Researcher: The chemical problem here is a mixed surface. The target, a DUF1330 domain-containing protein from bacteria, offers a patch where acids and lysines sit close to a proline and a few oily side chains. A binder has to cover the oil, yet answer the charges too. These are the two starting chains.

Target sequence: MSTVLSATVEMKDPDKFKEYSPKAIASMEPYGGKLMLRAKVEKVIHGPIPHQVIALFEFPDSAAIDSWYNSDEYKALISLRDEAAVIRFAIAESF

Starting binder, a 91-residue minibinder: LSERERRLVRVLDLLLRKYEQAQRQGQQQGQTPEQQLMQESGFSPEDAFYYRQIYRTMRRYYRRRRQGASQQELQQELRIAEDFLWKLVMS

The two are predicted to dock like this:
């Protein structure tokens, strides 16, 4: 069983996303977060899919994700994040 | 154009306008747009090159659109610009 942070990225400003993305990933490291997969949406097959990037991050547990999301390190990035993209986060457990 | 393609154009237009701003500022200071982008945004020379390719491709896209190019031809220009966009963003 794995604890996963799911992220989808609807890009607004590519320059700001280029700045945000590595800083966000680095902010996860103290909380045990690691990139599992990052992929661009090549083609929409069905449904409304507004995002261009799908990312999955593995964490030790959901408490680690909560600690990261509420950390000073990540909070410092929120203004940049909101200028860069509409990002949707979800905590998921494998089954 | 599909909804995905319309969103892509909006993002690429933002970069086109930023490059045009760098052109105007660089002209005032005797610098290339690439030098302005590197100075203001901390871009590497490689990033500035991708930015220029996006600019050139989007200018060609709009020129061809004004000239009545087919949807297929316009989609090809957008694919080229998108490839450079991802090189810029993910590098």

How does the starting design meet that patch?

Modeller: Mostly with two helices. On helix 1, binder V11 and L15 rest against target P14, L14 lies against target D13, and K18 forms salt bridges with target D13 and D15. The R4 side chain hydrogen-bonds to the backbone of target V41. On helix 4, L85 covers target P14, V89 sits among target M11, P14 and F17, W86 spreads over target M11, K40, Q52 and V53, and M90 touches target R38. Between them, binder D47 pairs with target K18 and Y51 hydrogen-bonds to target D15. The structures are computed, and so is every binding outcome we discuss; none of it is experimental data.

Researcher: Take a double mutant first, L15→R + F43→H. L15 is on helix 1 and F43 is in a loop near target D15. Does added positive charge suit this acidic corner?

Modeller: The modelled interface deteriorates badly, so the starting design remains the best design so far. L15 leaves target P14 and F43 gives up a marginal contact with target D15, but the mutant has no reliably modelled placement, so there are no new contacts to read. A charged side chain in place of an oily one beside a proline is a plausible cause, though the pair cannot show which mutation does the harm.

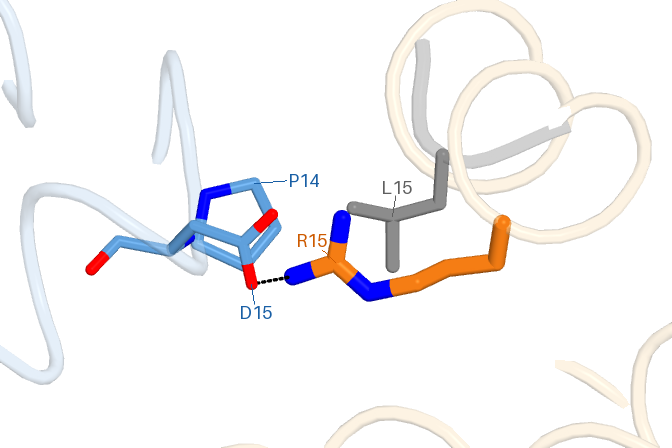
Close-up of L15→R, with the old side chain gray, the new one orange, and target residues P14 and D15 blue. The close-ups each come from a single predicted structure, whose polar contacts are dashed; a bond that most other predictions lack is treated as absent in the text.

Researcher: Now Y51→I, on helix 3. It swaps a ring with a hydroxyl for a branched aliphatic chain facing target D15.

Modeller: This mutant is predicted to bind worse, and it is not kept. Y51 both hydrogen-bonds to target D15 and rests against it; isoleucine cannot make that hydrogen bond. The model gives no dependable position for I51, so whether the missing hydroxyl or the missing ring matters more stays open.

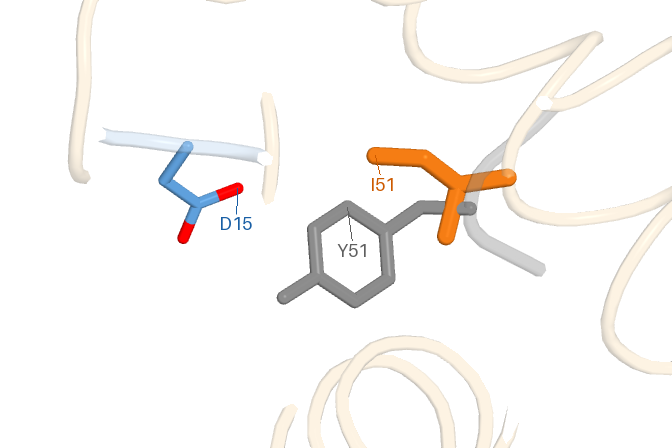
Close-up of Y51→I, with target residue D15 drawn beside the old and new side chains.

Researcher: Then Y51→F, at the same position, separates the two: the ring stays and the hydroxyl goes.

Modeller: Predicted affinity is about the same, so the best design so far does not change. F51 loses the hydrogen bond and keeps only a light touch on target D15, while binder D47 now also lies against target K18. Set beside isoleucine, this suggests that the aromatic ring counts for more here than the hydroxyl.

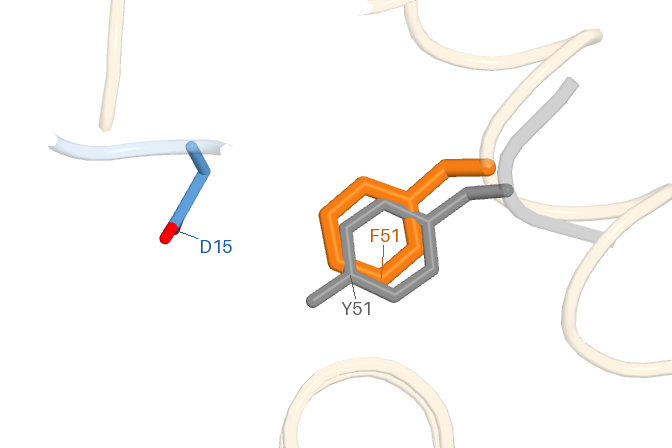
Close-up of Y51→F at target residue D15.

Researcher: On helix 4, L85 covers target P14. What does L85→W do, with a much larger oily surface?

Modeller: The mutant is predicted to bind far worse, and L85 stays. The leucine's contact with target P14 is known, but the tryptophan has no trustworthy modelled position to compare with it. The likeliest reason is size: a side chain this bulky may not fit where leucine does.

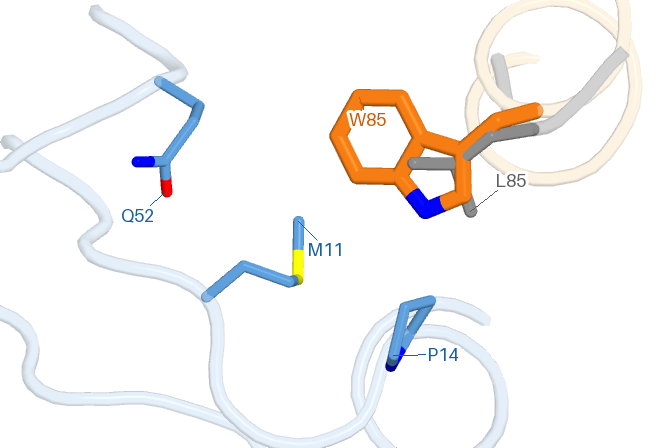
Close-up of L85→W, with target residues M11, P14 and Q52.

Researcher: L14→F on helix 1 is also an oily enlargement, this time beside target D13.

Modeller: The modelled interface neither improves nor deteriorates appreciably, and the mutation is not carried forward. L14 lies against target D13, and F14 does the same. The contact is preserved, which fits the flat result; the extra ring seems to find nothing more to cover.

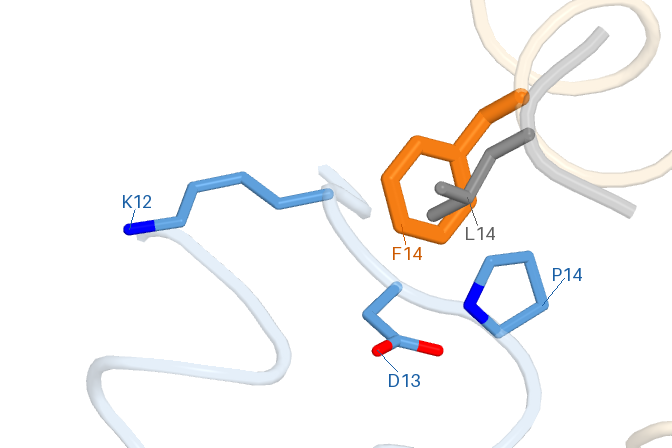
Close-up of L14→F, with target residues K12, D13 and P14.

Researcher: R4→W, near the start of helix 1, trades a charged side chain for a broad aromatic one.

Modeller: Predicted affinity barely moves, so R4 remains. The arginine's hydrogen bond to the backbone of target V41 disappears, and W4 lies instead across target V41, V44, H51 and Q52. Binder F43 also comes to rest on target K18. One kind of contact seems to pay for the other: a polar bond is exchanged for wider surface cover.

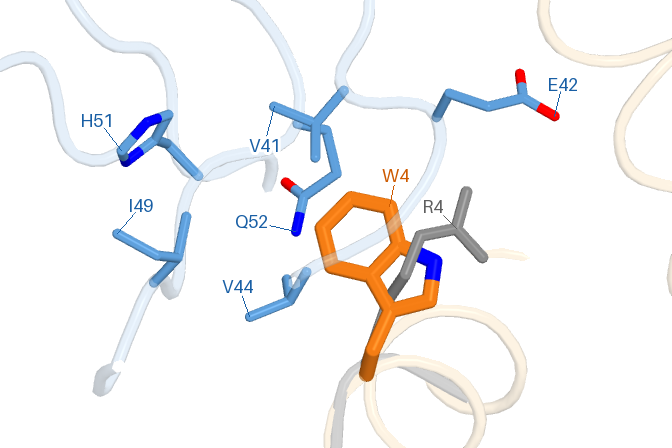
Close-up of R4→W, with target residues V41, E42, V44, I49, H51 and Q52.

Researcher: Near the end of helix 4, M90 touches only target R38. Consider M90→F.

Modeller: The modelled interface improves, and M90→F is carried forward in the new best design so far. F90 reaches target F17 and V53 as well as R38. Elsewhere, V11 gains target M11 and F43 gains target K18, while R7 loses target P50 and the backbone of S91 loses its hydrogen bond to target K18. The gain probably comes from an aromatic ring meeting oily neighbours that methionine does not contact.

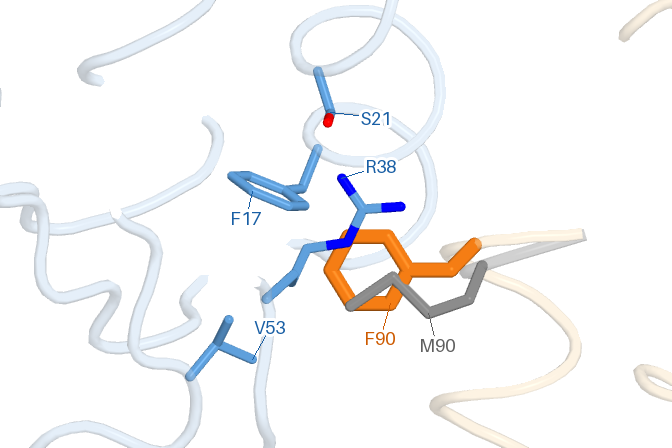
Close-up of M90→F, with target residues F17, S21, R38 and V53.

Researcher: With F90 in place, D47→S on helix 3 removes a negative charge that faces target K18.

Modeller: Predicted affinity stays level, and D47 is retained. The aspartate's salt bridge with target K18 is replaced by a hydrogen bond from S47 to the same lysine, and the backbone of S91 regains its own hydrogen bond to that residue. The lysine is still satisfied by polar partners, which may be why losing the charge costs so little.

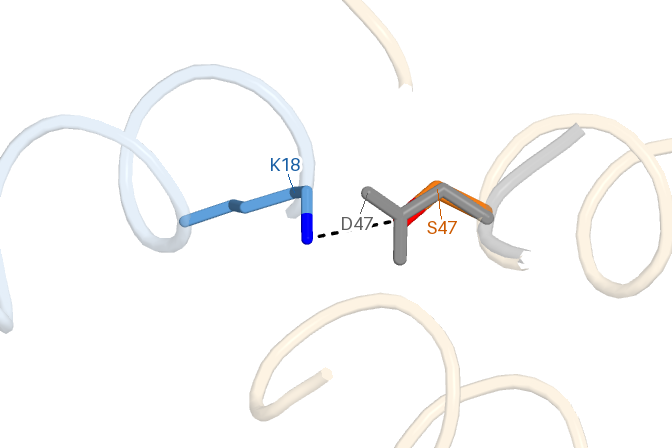
Close-up of D47→S at target residue K18.

Researcher: V11→I on helix 1 adds a single carbon to a side chain resting against target M11 and P14.

Modeller: This mutant is predicted to bind better, so V11→I joins M90→F in the best design so far. I11 keeps target P14 and exchanges target M11 for Q52. Around it, R4 gains contact with target E42 and V44, and R7 returns to target P50. A slightly larger oily side chain appears to fill this spot better, although the neighbouring shifts may contribute.

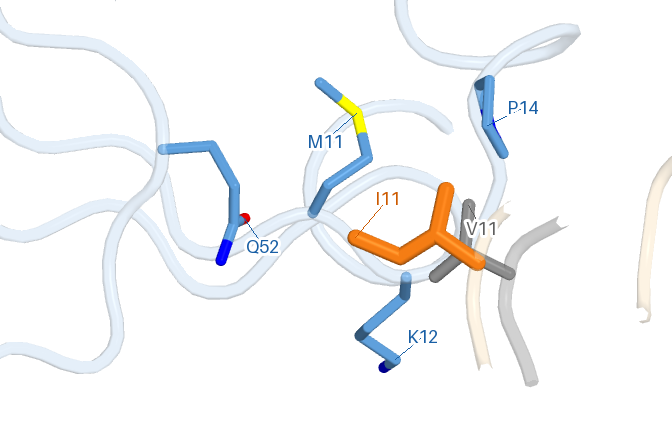
Close-up of V11→I, with target residues M11, K12, P14 and Q52.

Researcher: Return to the loop with F43→L. The phenylalanine now lies against target D15 and K18. Does the position need a ring?

Modeller: Predicted affinity is much the same, and F43 stays. L43 makes no lasting contact with the target, and L88 also drops its contact with target K18. The contacts alone would suggest a loss, so they do not account for this result; the phenylalanine's touch is perhaps worth little.

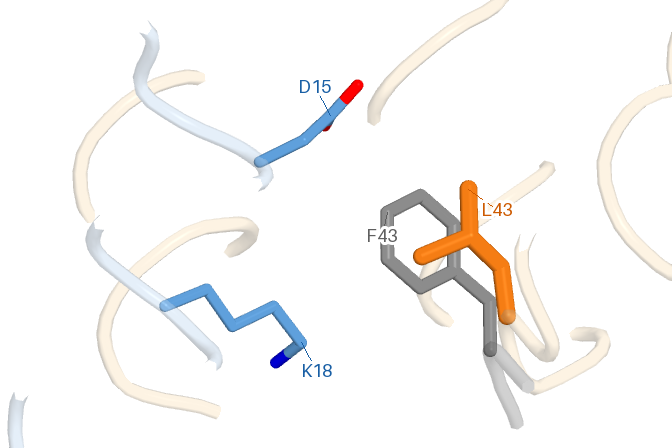
Close-up of F43→L, with target residues D15 and K18.

Researcher: L15→Y changes the helix 1 position from the first mutant on its own. Tyrosine is large, but it can hydrogen-bond to an acid.

Modeller: The modelled interface deteriorates severely, and L15 is kept. Y15 still rests on target P14 and even adds hydrogen bonds to both the side chain and the backbone of target D15. R4 and V89 pick up contacts as well, but R4 loses target E42, R7 loses target P50 and I11 loses target Q52. The new bonds clearly do not compensate; tyrosine's bulk may disturb the helix's fit.

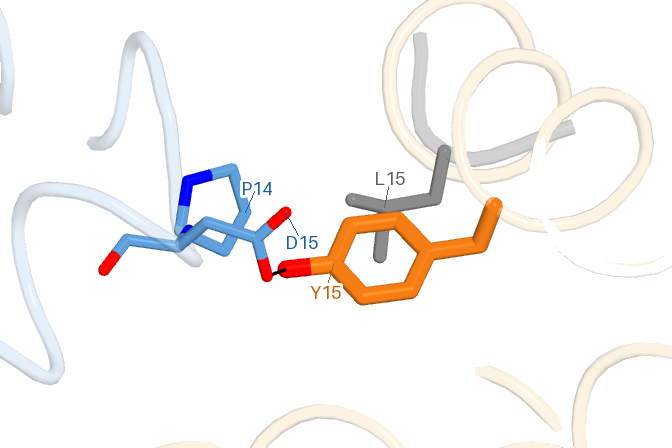
Close-up of L15→Y, with target residues P14 and D15.

Researcher: F43→Y keeps the loop's ring and adds a hydroxyl near target D15 and K18.

Modeller: Predicted affinity is higher, and F43→Y joins the best design so far. Y43 stays against target K18 and turns its contact with target D15 into a hydrogen bond. An aromatic side chain that also carries a polar group suits an acid beside a lysine, which is the probable source of the gain.

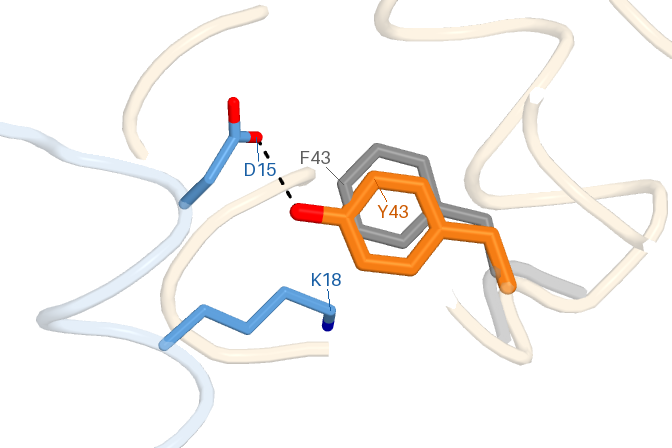
Close-up of F43→Y, with target residues D15 and K18.

Researcher: Y43→N, then, keeps a polar group but gives up the ring and much of the size.

Modeller: The mutant is predicted to bind far worse, so Y43 stays. N43 loses the hydrogen bond to target D15 and only grazes target K18. Nearby, L14 leaves target D13, and binder K18 loses its salt bridge with target D13 while settling against target D15. Asparagine is probably too small to replace tyrosine here. Lost contact cannot be the whole story, since L43 also lacks it without such a penalty.

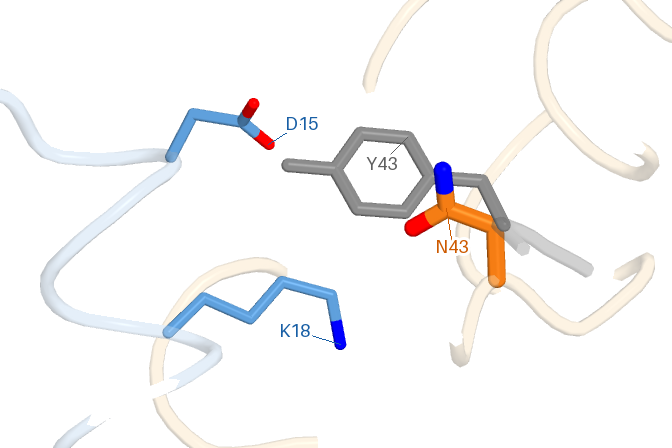
Close-up of Y43→N, with target residues D15 and K18.

Researcher: Next is a double mutant, K18→R + W86→L. The first swaps one positive charge for another on helix 1; the second shrinks a large ring on helix 4.

Modeller: The modelled interface improves, and both mutations enter the best design so far. R18 keeps the salt bridges with target D13 and D15. L86 holds only target K40, giving up target M11, Q52 and V53. R4 now hydrogen-bonds to the backbone of target I49 and H51 rather than V41, and loses its contact with target E42; D47 gains contact with target K18, while R7 loses a salt bridge with target E10. Since the two mutations come together, neither can be credited alone, and the contact changes do not settle the matter.

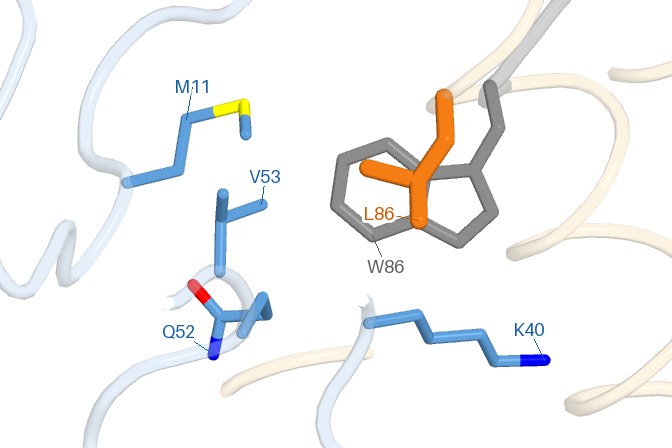
Close-up of W86→L, with target residues M11, K40, Q52 and V53.

Researcher: Y62→H is on helix 3, at a residue with no lasting contact with the target.

Modeller: Predicted affinity is practically unchanged, and Y62 remains. Neither the tyrosine nor the histidine reaches the target steadily, so a flat result is what one would expect from the contacts.

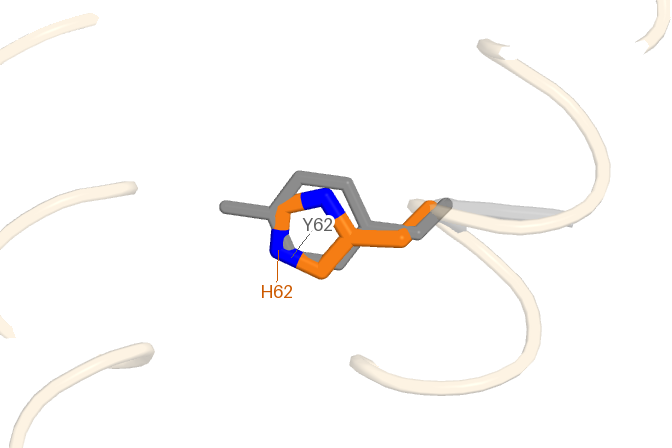
Close-up of Y62→H, where no target residue is close enough to be drawn.

Researcher: V89→R on helix 4 puts a long, positive side chain where valine meets target M11, P14, F17 and K18.

Modeller: The modelled interface deteriorates drastically, and V89 is kept. The valine's four contacts have no counterpart to compare, because the mutant cannot be placed with confidence. A charge among mostly oily neighbours, and close to a lysine of like charge, is a likely reason.

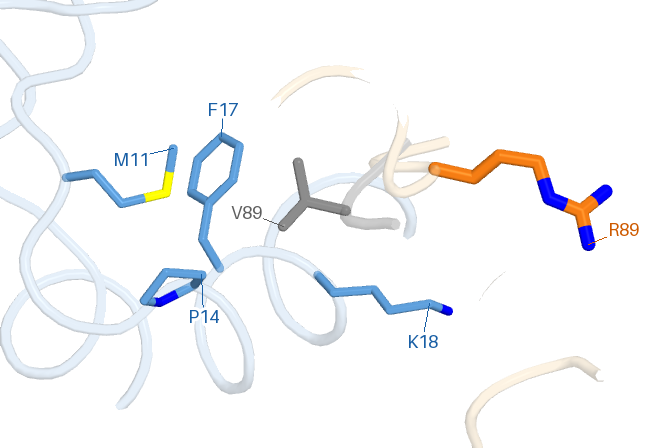
Close-up of V89→R, with target residues M11, P14, F17 and K18.

Researcher: Q27→A, on helix 1, cuts a polar side chain down to a methyl group.

Modeller: Predicted affinity holds steady, and the mutation is not adopted. Position 27 has no lasting contact with the target before or after, so nothing at the interface is directly exchanged.

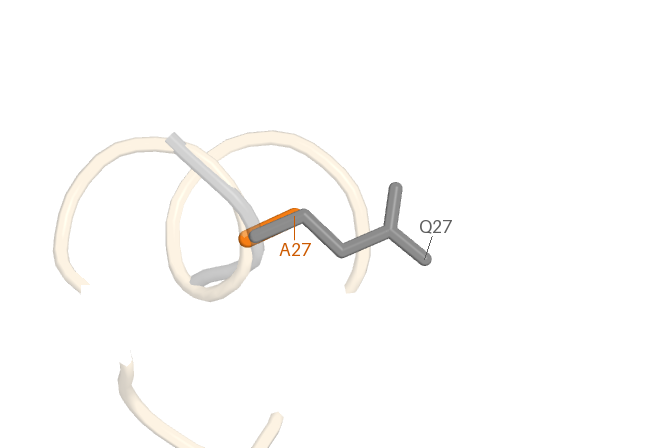
Close-up of Q27→A, where no target residue is close enough to be drawn.

Researcher: Which design stands as the overall best?

Modeller: The one carrying V11→I, K18→R, F43→Y, W86→L and M90→F. It is predicted to bind far better than the starting design.

Final binder: LSERERRLVRILDLLLRRYEQAQRQGQQQGQTPEQQLMQESGYSPEDAFYYRQIYRTMRRYYRRRRQGASQQELQQELRIAEDFLLKLVFS

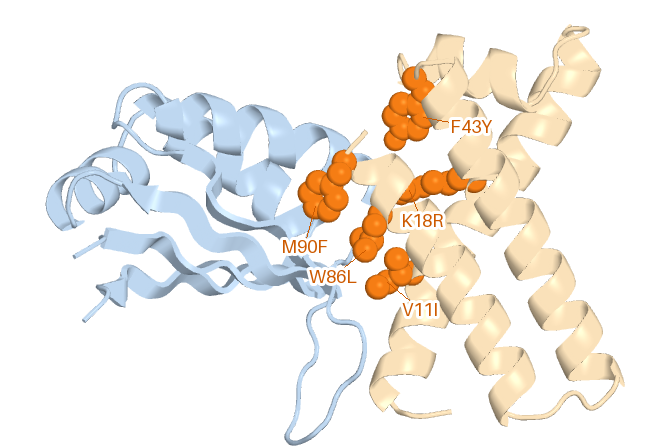
The whole final complex, with the target pale blue, the binder pale orange, and the side chains that differ from the start shown as orange spheres.

Researcher: So what does this target want from a binder?

Modeller: The predictions favor a compact oily core around target P14, ringed by polar partners. In that core, position 15 favors leucine: tyrosine alone is much worse, and arginine fails in a double mutant. Position 85 favors leucine over tryptophan, and 89 favors valine over arginine. Position 11 gains from isoleucine, and 90 from a phenylalanine that reaches target F17, R38 and V53.

Researcher: And the charged rim?

Modeller: Target D13 and D15 are met by a positive side chain at 18; lysine and arginine both form the salt bridges, but their separate merits are untested, as is leucine at 86 without R18. Position 43 favors tyrosine, with phenylalanine and leucine level behind it and asparagine much worse than tyrosine. Position 51 wants an aromatic ring, with or without the hydroxyl. Target K18 accepts aspartate or serine at 47, and the backbones of L88 and S91 also hydrogen-bond to it. Positions 4 and 14 tolerate the aromatic swaps tried, while 27 and 62 look indifferent to theirs. What the predictions advise against is extra bulk at 15 or 85, charge at 89, and the assumption that an added hydrogen bond repays a poor fit.